# A nanobody against adenosylmethionine decarboxylase

The surface this nanobody covered on adenosylmethionine decarboxylase from Hyphomicrobiales was a largely hydrophobic patch, formed by a helix and a neighbouring strand and bordered by polar and charged side chains.

Target sequence: MNNARFLTDSRRIIKALRQASKDAHANLLAVHHHIFTPDGGVTAFALLAESHISIHTWPESSYAALDIFMCGACDPLACLPALTSALLPSRLVITRVMRGIASCEALALASD

Starting nanobody: EVQLVESGGGLVQAGGSLRLSCVASGILLRDSILAWYRQPPGNERDWVATIDDRSSAYADSVKGRFTVSRDNAKNTLYLQMNSLEPEDTATYYCWDLNQNIWGQGTLVTVSS

Numbering runs sequentially along each chain, without an antibody numbering scheme. All structures and all gains or losses in binding were computed, and none was checked by experiment.

The target's helix presented L77, A78 and P81, and its strand L92, I94, R96 and M98. The nanobody's CDR2 lay over L77 and R96, while CDR1 and CDR3 met the strand. Framework W47 rested on the target's A78 and P81, and framework D60 and K63 hydrogen-bonded to its H25. Each step swapped nanobody residues in the incumbent, the best design so far, and was judged against it.

## Step 1: D53Y and S56D

In CDR2, D53 formed a salt bridge with the target's R96, and S56 grazed its D75 and L77. The pair of swaps was predicted to impair binding, and the starting design stayed. The variant could not be placed reliably. Losing the bridge or setting an acid beside D75 could each have been responsible.

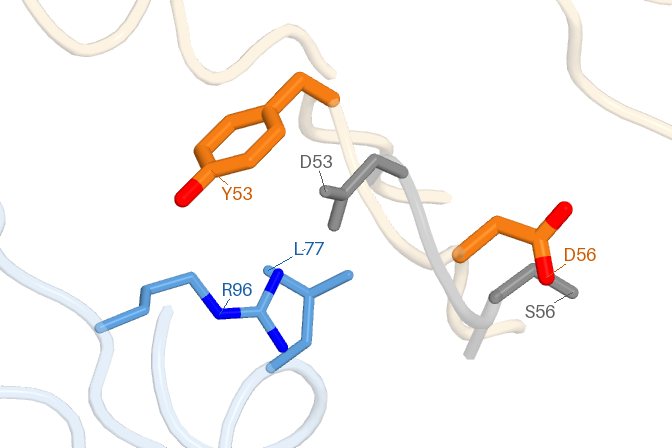
S56D and D53Y are shown near the target's L77 and R96, with old side chains gray, new ones orange and target residues blue. Throughout, dashed lines are the polar contacts of just the one model drawn; the text goes by what most predictions agree on, which may be fewer bonds.

## Step 2: L28I and I33V

Both positions belong to CDR1, where L28 had no lasting contact and I33 lay against the target's L77 and I94. Predicted binding improved greatly, making this the incumbent. V33 kept only I94, and I28 stayed clear of the target. The smaller valine may have eased crowding, although the two swaps were never separated.

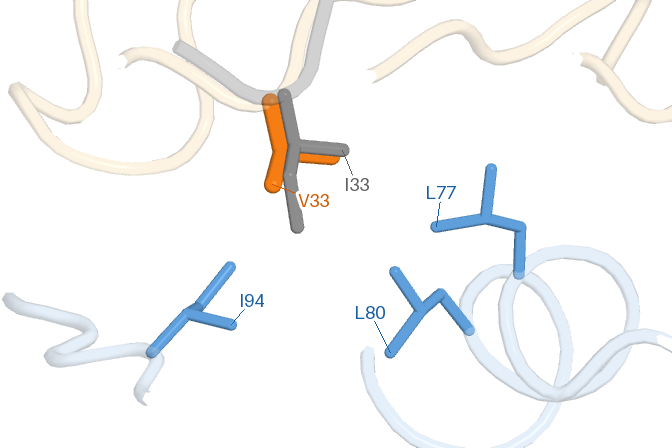
I33V is shown with the target's L77, L80 and I94.

## Step 3: R54E

R54 in CDR2 lay along the target's R96 and M98, close to the like charge of R96 but salt-bridged to E105. Glutamate was predicted to impair binding severely and was dropped. No dependable pose emerged. An acid might seem a good partner for R96, but it probably gave up packing and faced repulsion from E105.

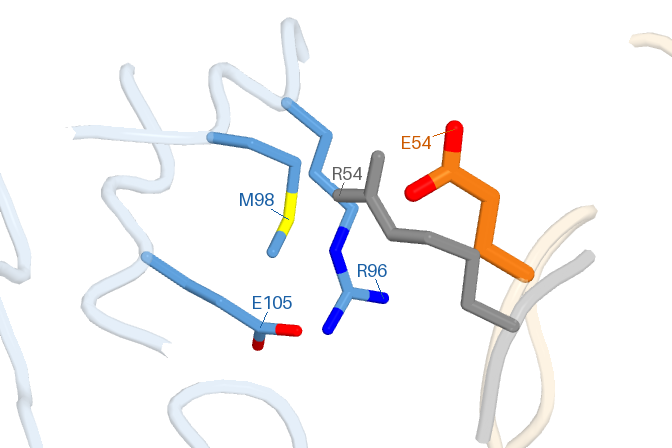
R54E is shown with the target's R96, M98 and E105.

## Step 4: D53Y, L97Q and N98Y

D53 paired with the target's R96. In CDR3, L97 sat on the target's L92 and I94, which N98 only brushed. Together the swaps were predicted to impair binding badly, so the incumbent held. The variant's placement was uncertain. A polar glutamine on a hydrophobic patch is one suspect, but either tyrosine could share the blame.

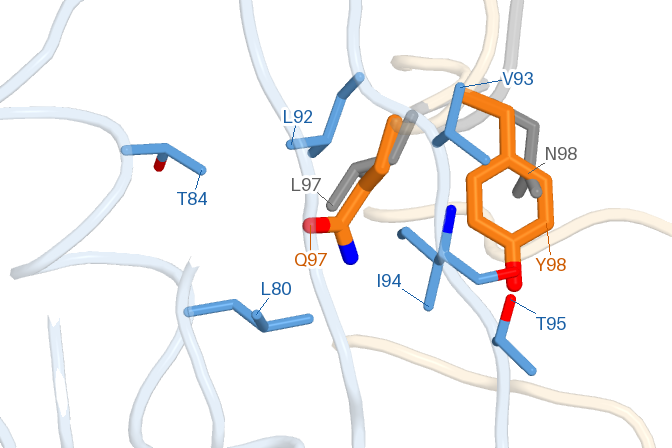
L97Q and N98Y are shown with the variant laid onto the earlier pose, near the target's L80, T84 and L92 to T95.

## Step 5: S56L

S56 made only glancing contact with the target's D75 and L77. With leucine, predicted binding was heavily impaired, and serine stayed. There was no trustworthy pose to inspect. Although L77 offered a hydrophobic partner, this part of CDR2 probably lacked room for a bulky side chain.

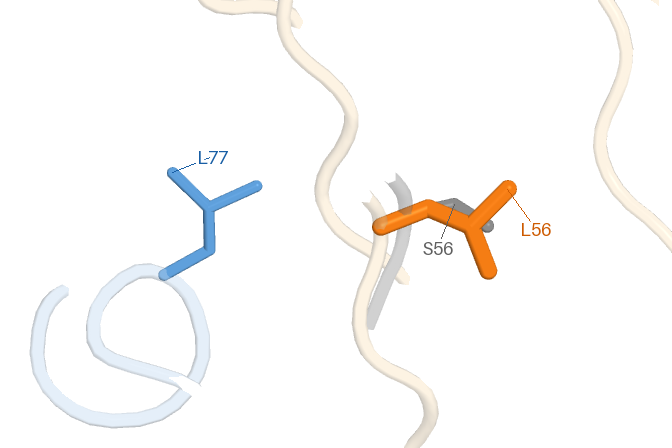
S56L is shown beside the target's L77.

## Step 6: L97I

L97 rested on the target's L92 and I94. This conservative swap was predicted to impair binding sharply and was discarded. I97 merely skimmed the target's L80, L92 and I94, and a new hydrogen bond from the nanobody's Q99 to the target's R91 did not compensate. Branching nearer the backbone probably fitted less well in this version of CDR3.

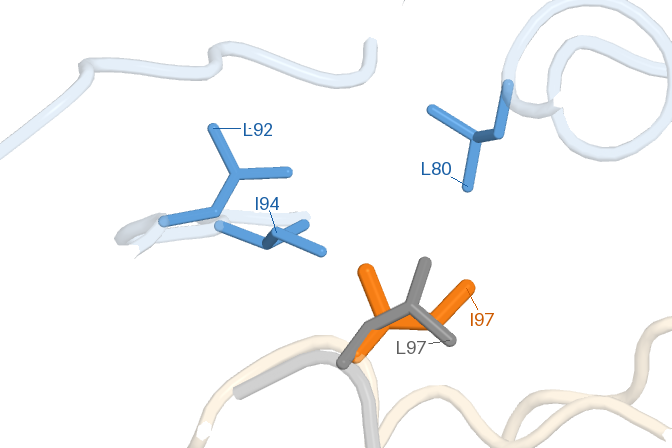
L97I is shown with the target's L80, L92 and I94.

## Step 7: R54T, A57V and W95T

R54 engaged the target's R96, M98 and E105, A57 in CDR2 covered its L77 and A78, and W95 in CDR3 leaned on its T84. Predicted binding was essentially unchanged, and the incumbent remained.

T54 kept only R96, V57 added D75, and T95 lost touch with the target. The nanobody's S55 gained a hydrogen bond to R96, and its N98 a backbone bond to L92, while D53 lost its salt bridge and N100 its bond to the target's S90. Gains may have offset losses, and arginine at 54 was dispensable in this combination.

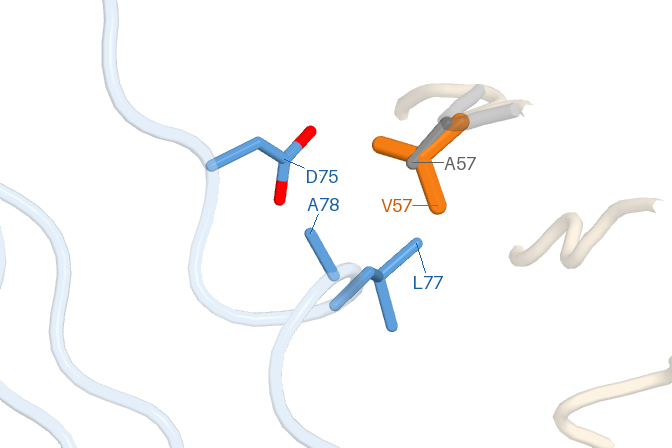
A57V is shown with the target's D75, L77 and A78.

## Step 8: L97V and Q99S

L97 lay on the target's L92 and I94, whereas Q99, also in CDR3, had no stable partner. The prediction was for greatly impaired binding, and neither swap was kept. No convincing pose was found. Shortening the residue that did the packing seems the likelier cause, at least with these neighbours.

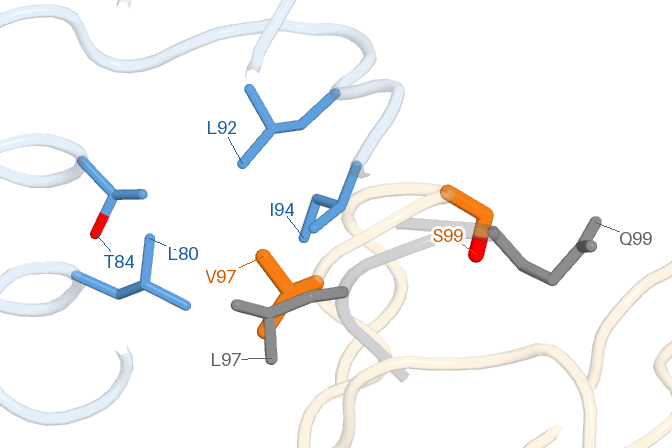
L97V and Q99S are shown with the target's L80, T84, L92 and I94.

## Step 9: S55N

S55 in CDR2 hydrogen-bonded to the target's D75. Asparagine was predicted to impair binding substantially, so serine was retained. The variant did not dock convincingly. An amide can also donate a hydrogen bond, but its size and geometry may not have suited a spot served by a short hydroxyl.

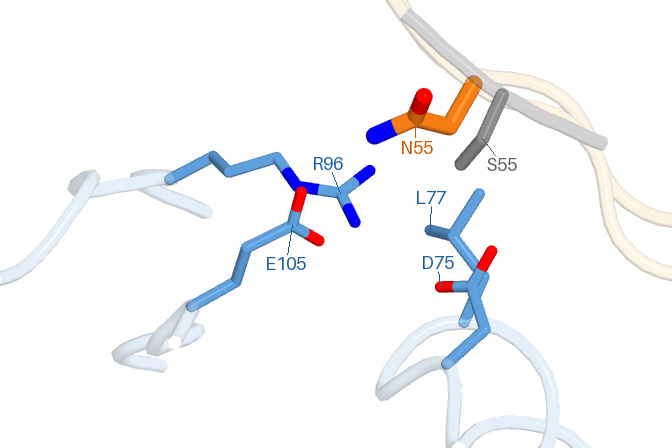
S55N is shown with the target's D75, L77, R96 and E105.

## Step 10: R54N

R54 stretched across the target's R96 and M98 and paired with E105. The neutral replacement was predicted to impair binding severely and was set aside. Its pose was unreliable. Charge repulsion therefore could not be the whole story at 54. Lost packing and pairing may have mattered, with step 7 perhaps rescued by its companion swaps or by threonine's shape.

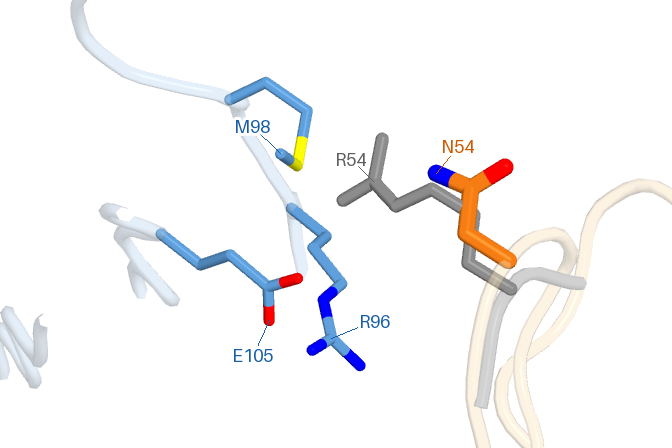
R54N is shown with the target's R96, M98 and E105.

## Step 11: N98I

N98 lightly touched the target's L92 and I94. Isoleucine brought a large predicted impairment of binding and was rejected. I98 did settle on I94, but the nanobody's V33 lost that same partner and its N100 lost the hydrogen bond to the target's S90 backbone. The new contact apparently came at the expense of existing ones.

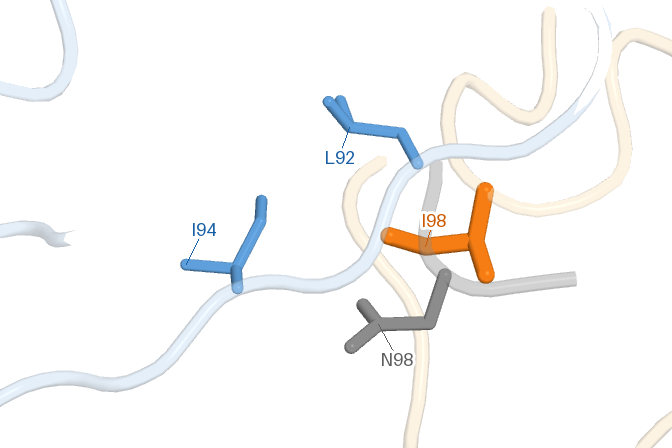
N98I is shown with the target's L92 and I94.

## Step 12: D52M

D52 in CDR2 pressed against the target's L77 and R96, bridging to R96 while lying near the like charge of E105. Methionine left predicted binding about level and was not adopted.

M52 reached the target's L77, I94 and L107. The nanobody's S55 switched from D75 to R96 and its N98 gained a backbone bond to L92, while T50 lost L77 and R54 lost M98. Hydrophobic contact seemed able to stand in for the salt bridge.

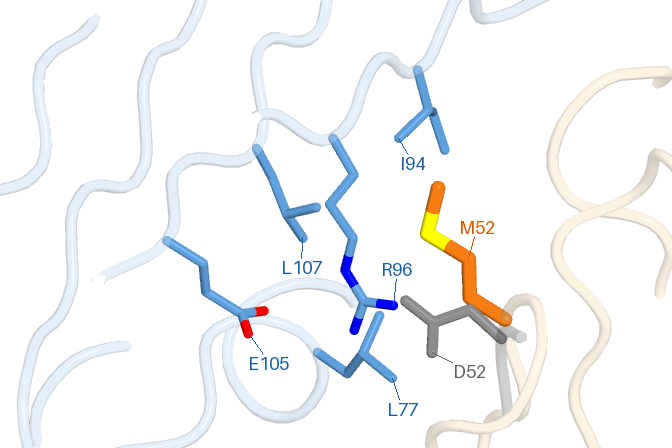
D52M is shown with the target's L77, I94, R96, E105 and L107.

## Step 13: S56A

S56 still sat at the edge of the target's D75 and L77. Alanine was predicted to improve binding, and the variant became the incumbent.

A56 touched those residues just as lightly. However, the nanobody's S55 gained a hydrogen bond to the target's R96, D52 no longer lay close to the target's E105, and D53 lost its salt bridge. A small side chain probably let CDR2 settle better, consistent with the results for leucine and aspartate here.

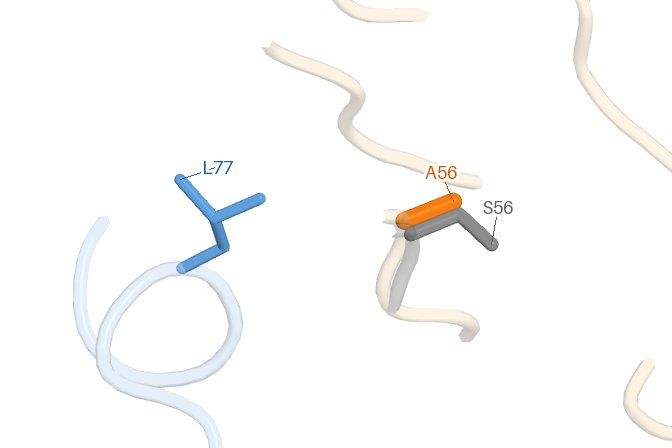
S56A is shown beside the target's L77.

## Step 14: L97V and Q99S

This pair returned on the new incumbent, in which L97 contacted the target's L80 and L92 and Q99 grazed its S90. Again it was predicted to impair binding greatly and was dropped. V97 lay on I94 instead, while S99 still brushed S90. In this setting valine probably could not replace leucine's reach toward the helix.

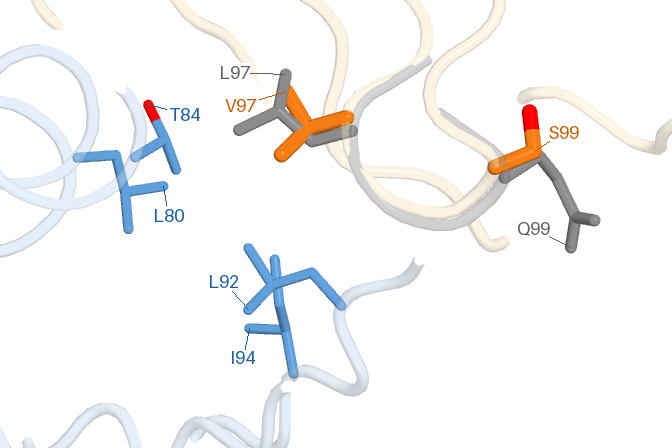
L97V and Q99S are shown with the target's L80, T84, L92 and I94.

## Step 15: L34I and Q99S

L34 in CDR1 had no regular target contact, and Q99 skimmed the target's S90. Predicted binding hardly moved, so the incumbent stood. I34 and S99 behaved like their predecessors, and the nanobody's A57 picked up the target's D75. The tolerance of Q99S pointed toward L97V as the trouble in steps 8 and 14.

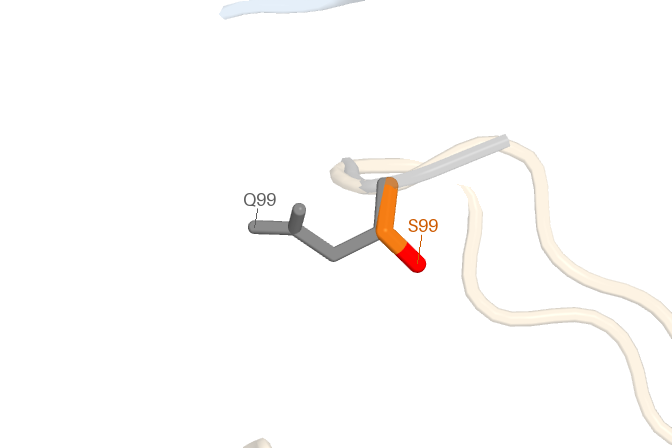
Q99S is shown, with no target residue near enough to draw.

## Step 16: L34I, W95Y and L97V

L34 was off the interface, W95 rested on the target's T84, and L97 on its L80 and L92. The three swaps were predicted to improve binding, and all were carried forward.

Neither I34 nor Y95 held a target contact, and V97 only brushed L80, T84, L92 and I94. The nanobody's A57 gained D75, and its N98 gained a hydrogen bond to the L92 backbone, while N100 lost its bond to S90. Trimming 95 and 97 together may have let CDR3 sit better along the strand, but no single swap can be credited.

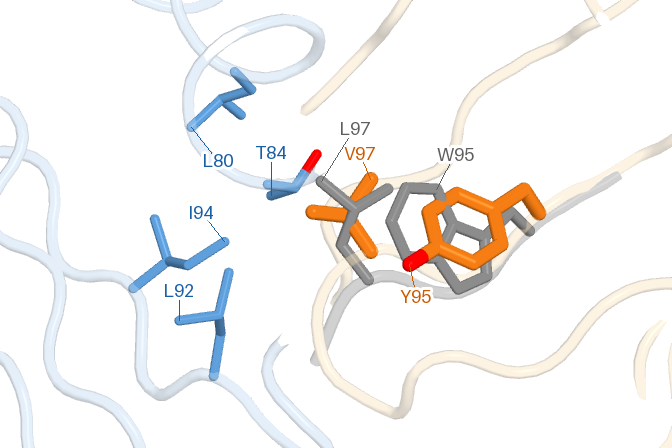
L97V and W95Y are shown with the target's L80, T84, L92 and I94.

## Step 17: S32H and Q99S

S32 in CDR1 had no persistent partner, and Q99 grazed the target's S90 and R91. The swaps made little difference to predicted binding and were not kept. H32 stayed off the target, and S99 brushed S90. The nanobody's V97 and N98 gained contact with I94 while N98 lost a hydrogen bond to L92, perhaps an even trade.

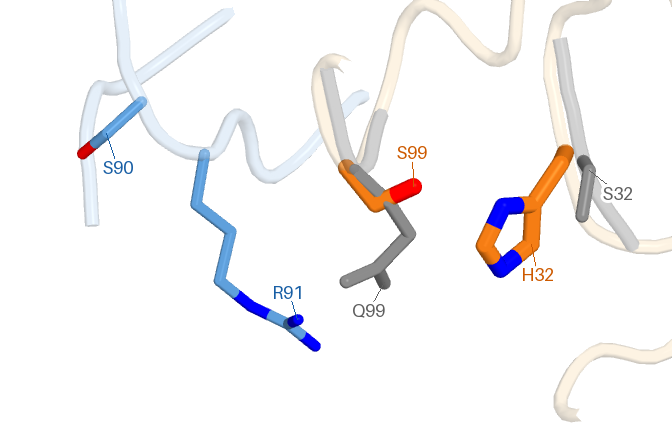
Q99S and S32H are shown with the target's S90 and R91.

## Step 18: D52N, A57E and N98D

D52 touched the target's L77 and bridged to its R96, A57 covered its D75, L77 and A78, and N98 hydrogen-bonded to its L92 backbone. This combination was predicted to impair binding drastically, leaving the incumbent in place.

No pose was credible. Glutamate beside D75 would invite repulsion, and aspartate at 98 lacks asparagine's side-chain donor. The lost salt bridge seems a weaker explanation, given D52M, but the effects could not be separated.

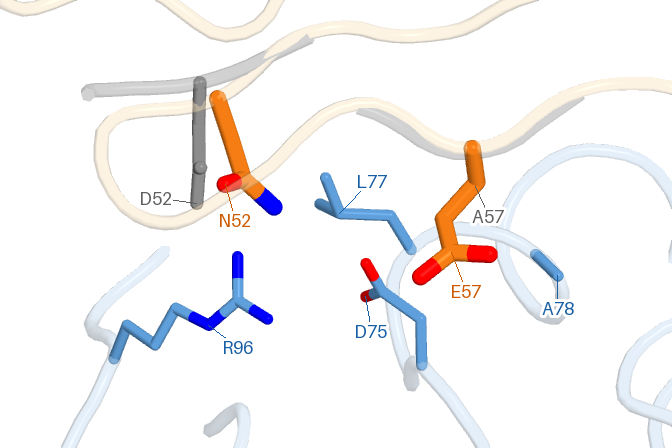
A57E and D52N are shown with the variant laid onto the earlier pose, near the target's D75, L77, A78 and R96.

## Step 19: Q99Y

Q99 made slight contact with the target's S90 and R91. With tyrosine, predicted binding stayed much the same, and glutamine remained. Y99 lay against R91, and the nanobody's V97 and N98 gained I94 as N98 gave up a hydrogen bond to L92. This peripheral position seemed to accept both small and large side chains.

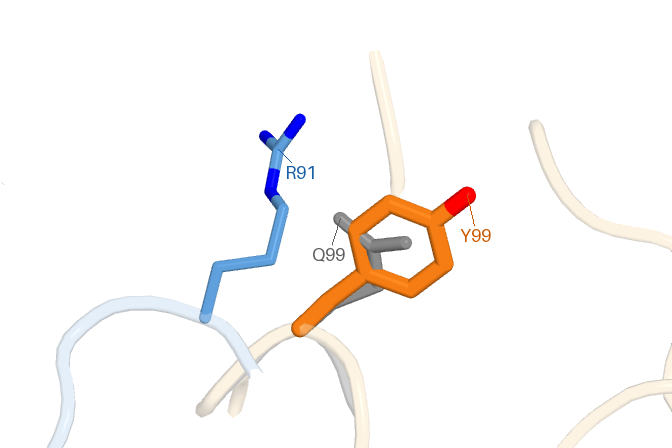
Q99Y is shown beside the target's R91.

## The final design

The best design came from step 16 and carried L28I, I33V, L34I, S56A, W95Y and L97V. It was predicted to improve binding greatly over the start, and its interface was modelled with confidence.

Final nanobody: EVQLVESGGGLVQAGGSLRLSCVASGIILRDSVIAWYRQPPGNERDWVATIDDRSAAYADSVKGRFTVSRDNAKNTLYLQMNSLEPEDTATYYCYDVNQNIWGQGTLVTVSS

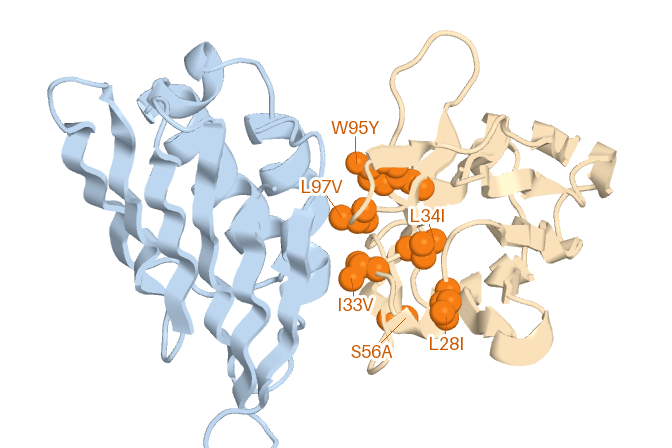
The whole final complex is shown with the target pale blue, the nanobody pale orange and side chains that differ from the start as orange spheres.

## What this target wants

The predictions favored compact coverage of the hydrophobic patch. The nanobody's W47, T50 and A57 covered the target's helix at L77, A78 and P81, and V33 met the strand at I94. Small side chains suited CDR2, with alanine at 56 and serine at 55 to hydrogen-bond to the target's D75 and R96.

Around the target's R96, the nanobody's D52 supplied a salt bridge, although methionine served about equally, and the long R54 lay across R96 and M98. In CDR3, the predictions favored asparagine at 98 for bonding to the target's L92 backbone. The nanobody's N100 and D60 held the edges, at the target's P89 backbone and H25.

Position 97 depended on context, with valine favored only alongside I34 and Y95, whereas 99 was permissive. The predictions argued against bulk at 55 or 56, glutamate or asparagine at 54, and isoleucine at 97 or 98. New acids near the target's D75 also looked unfavorable, though they were tried only in combination.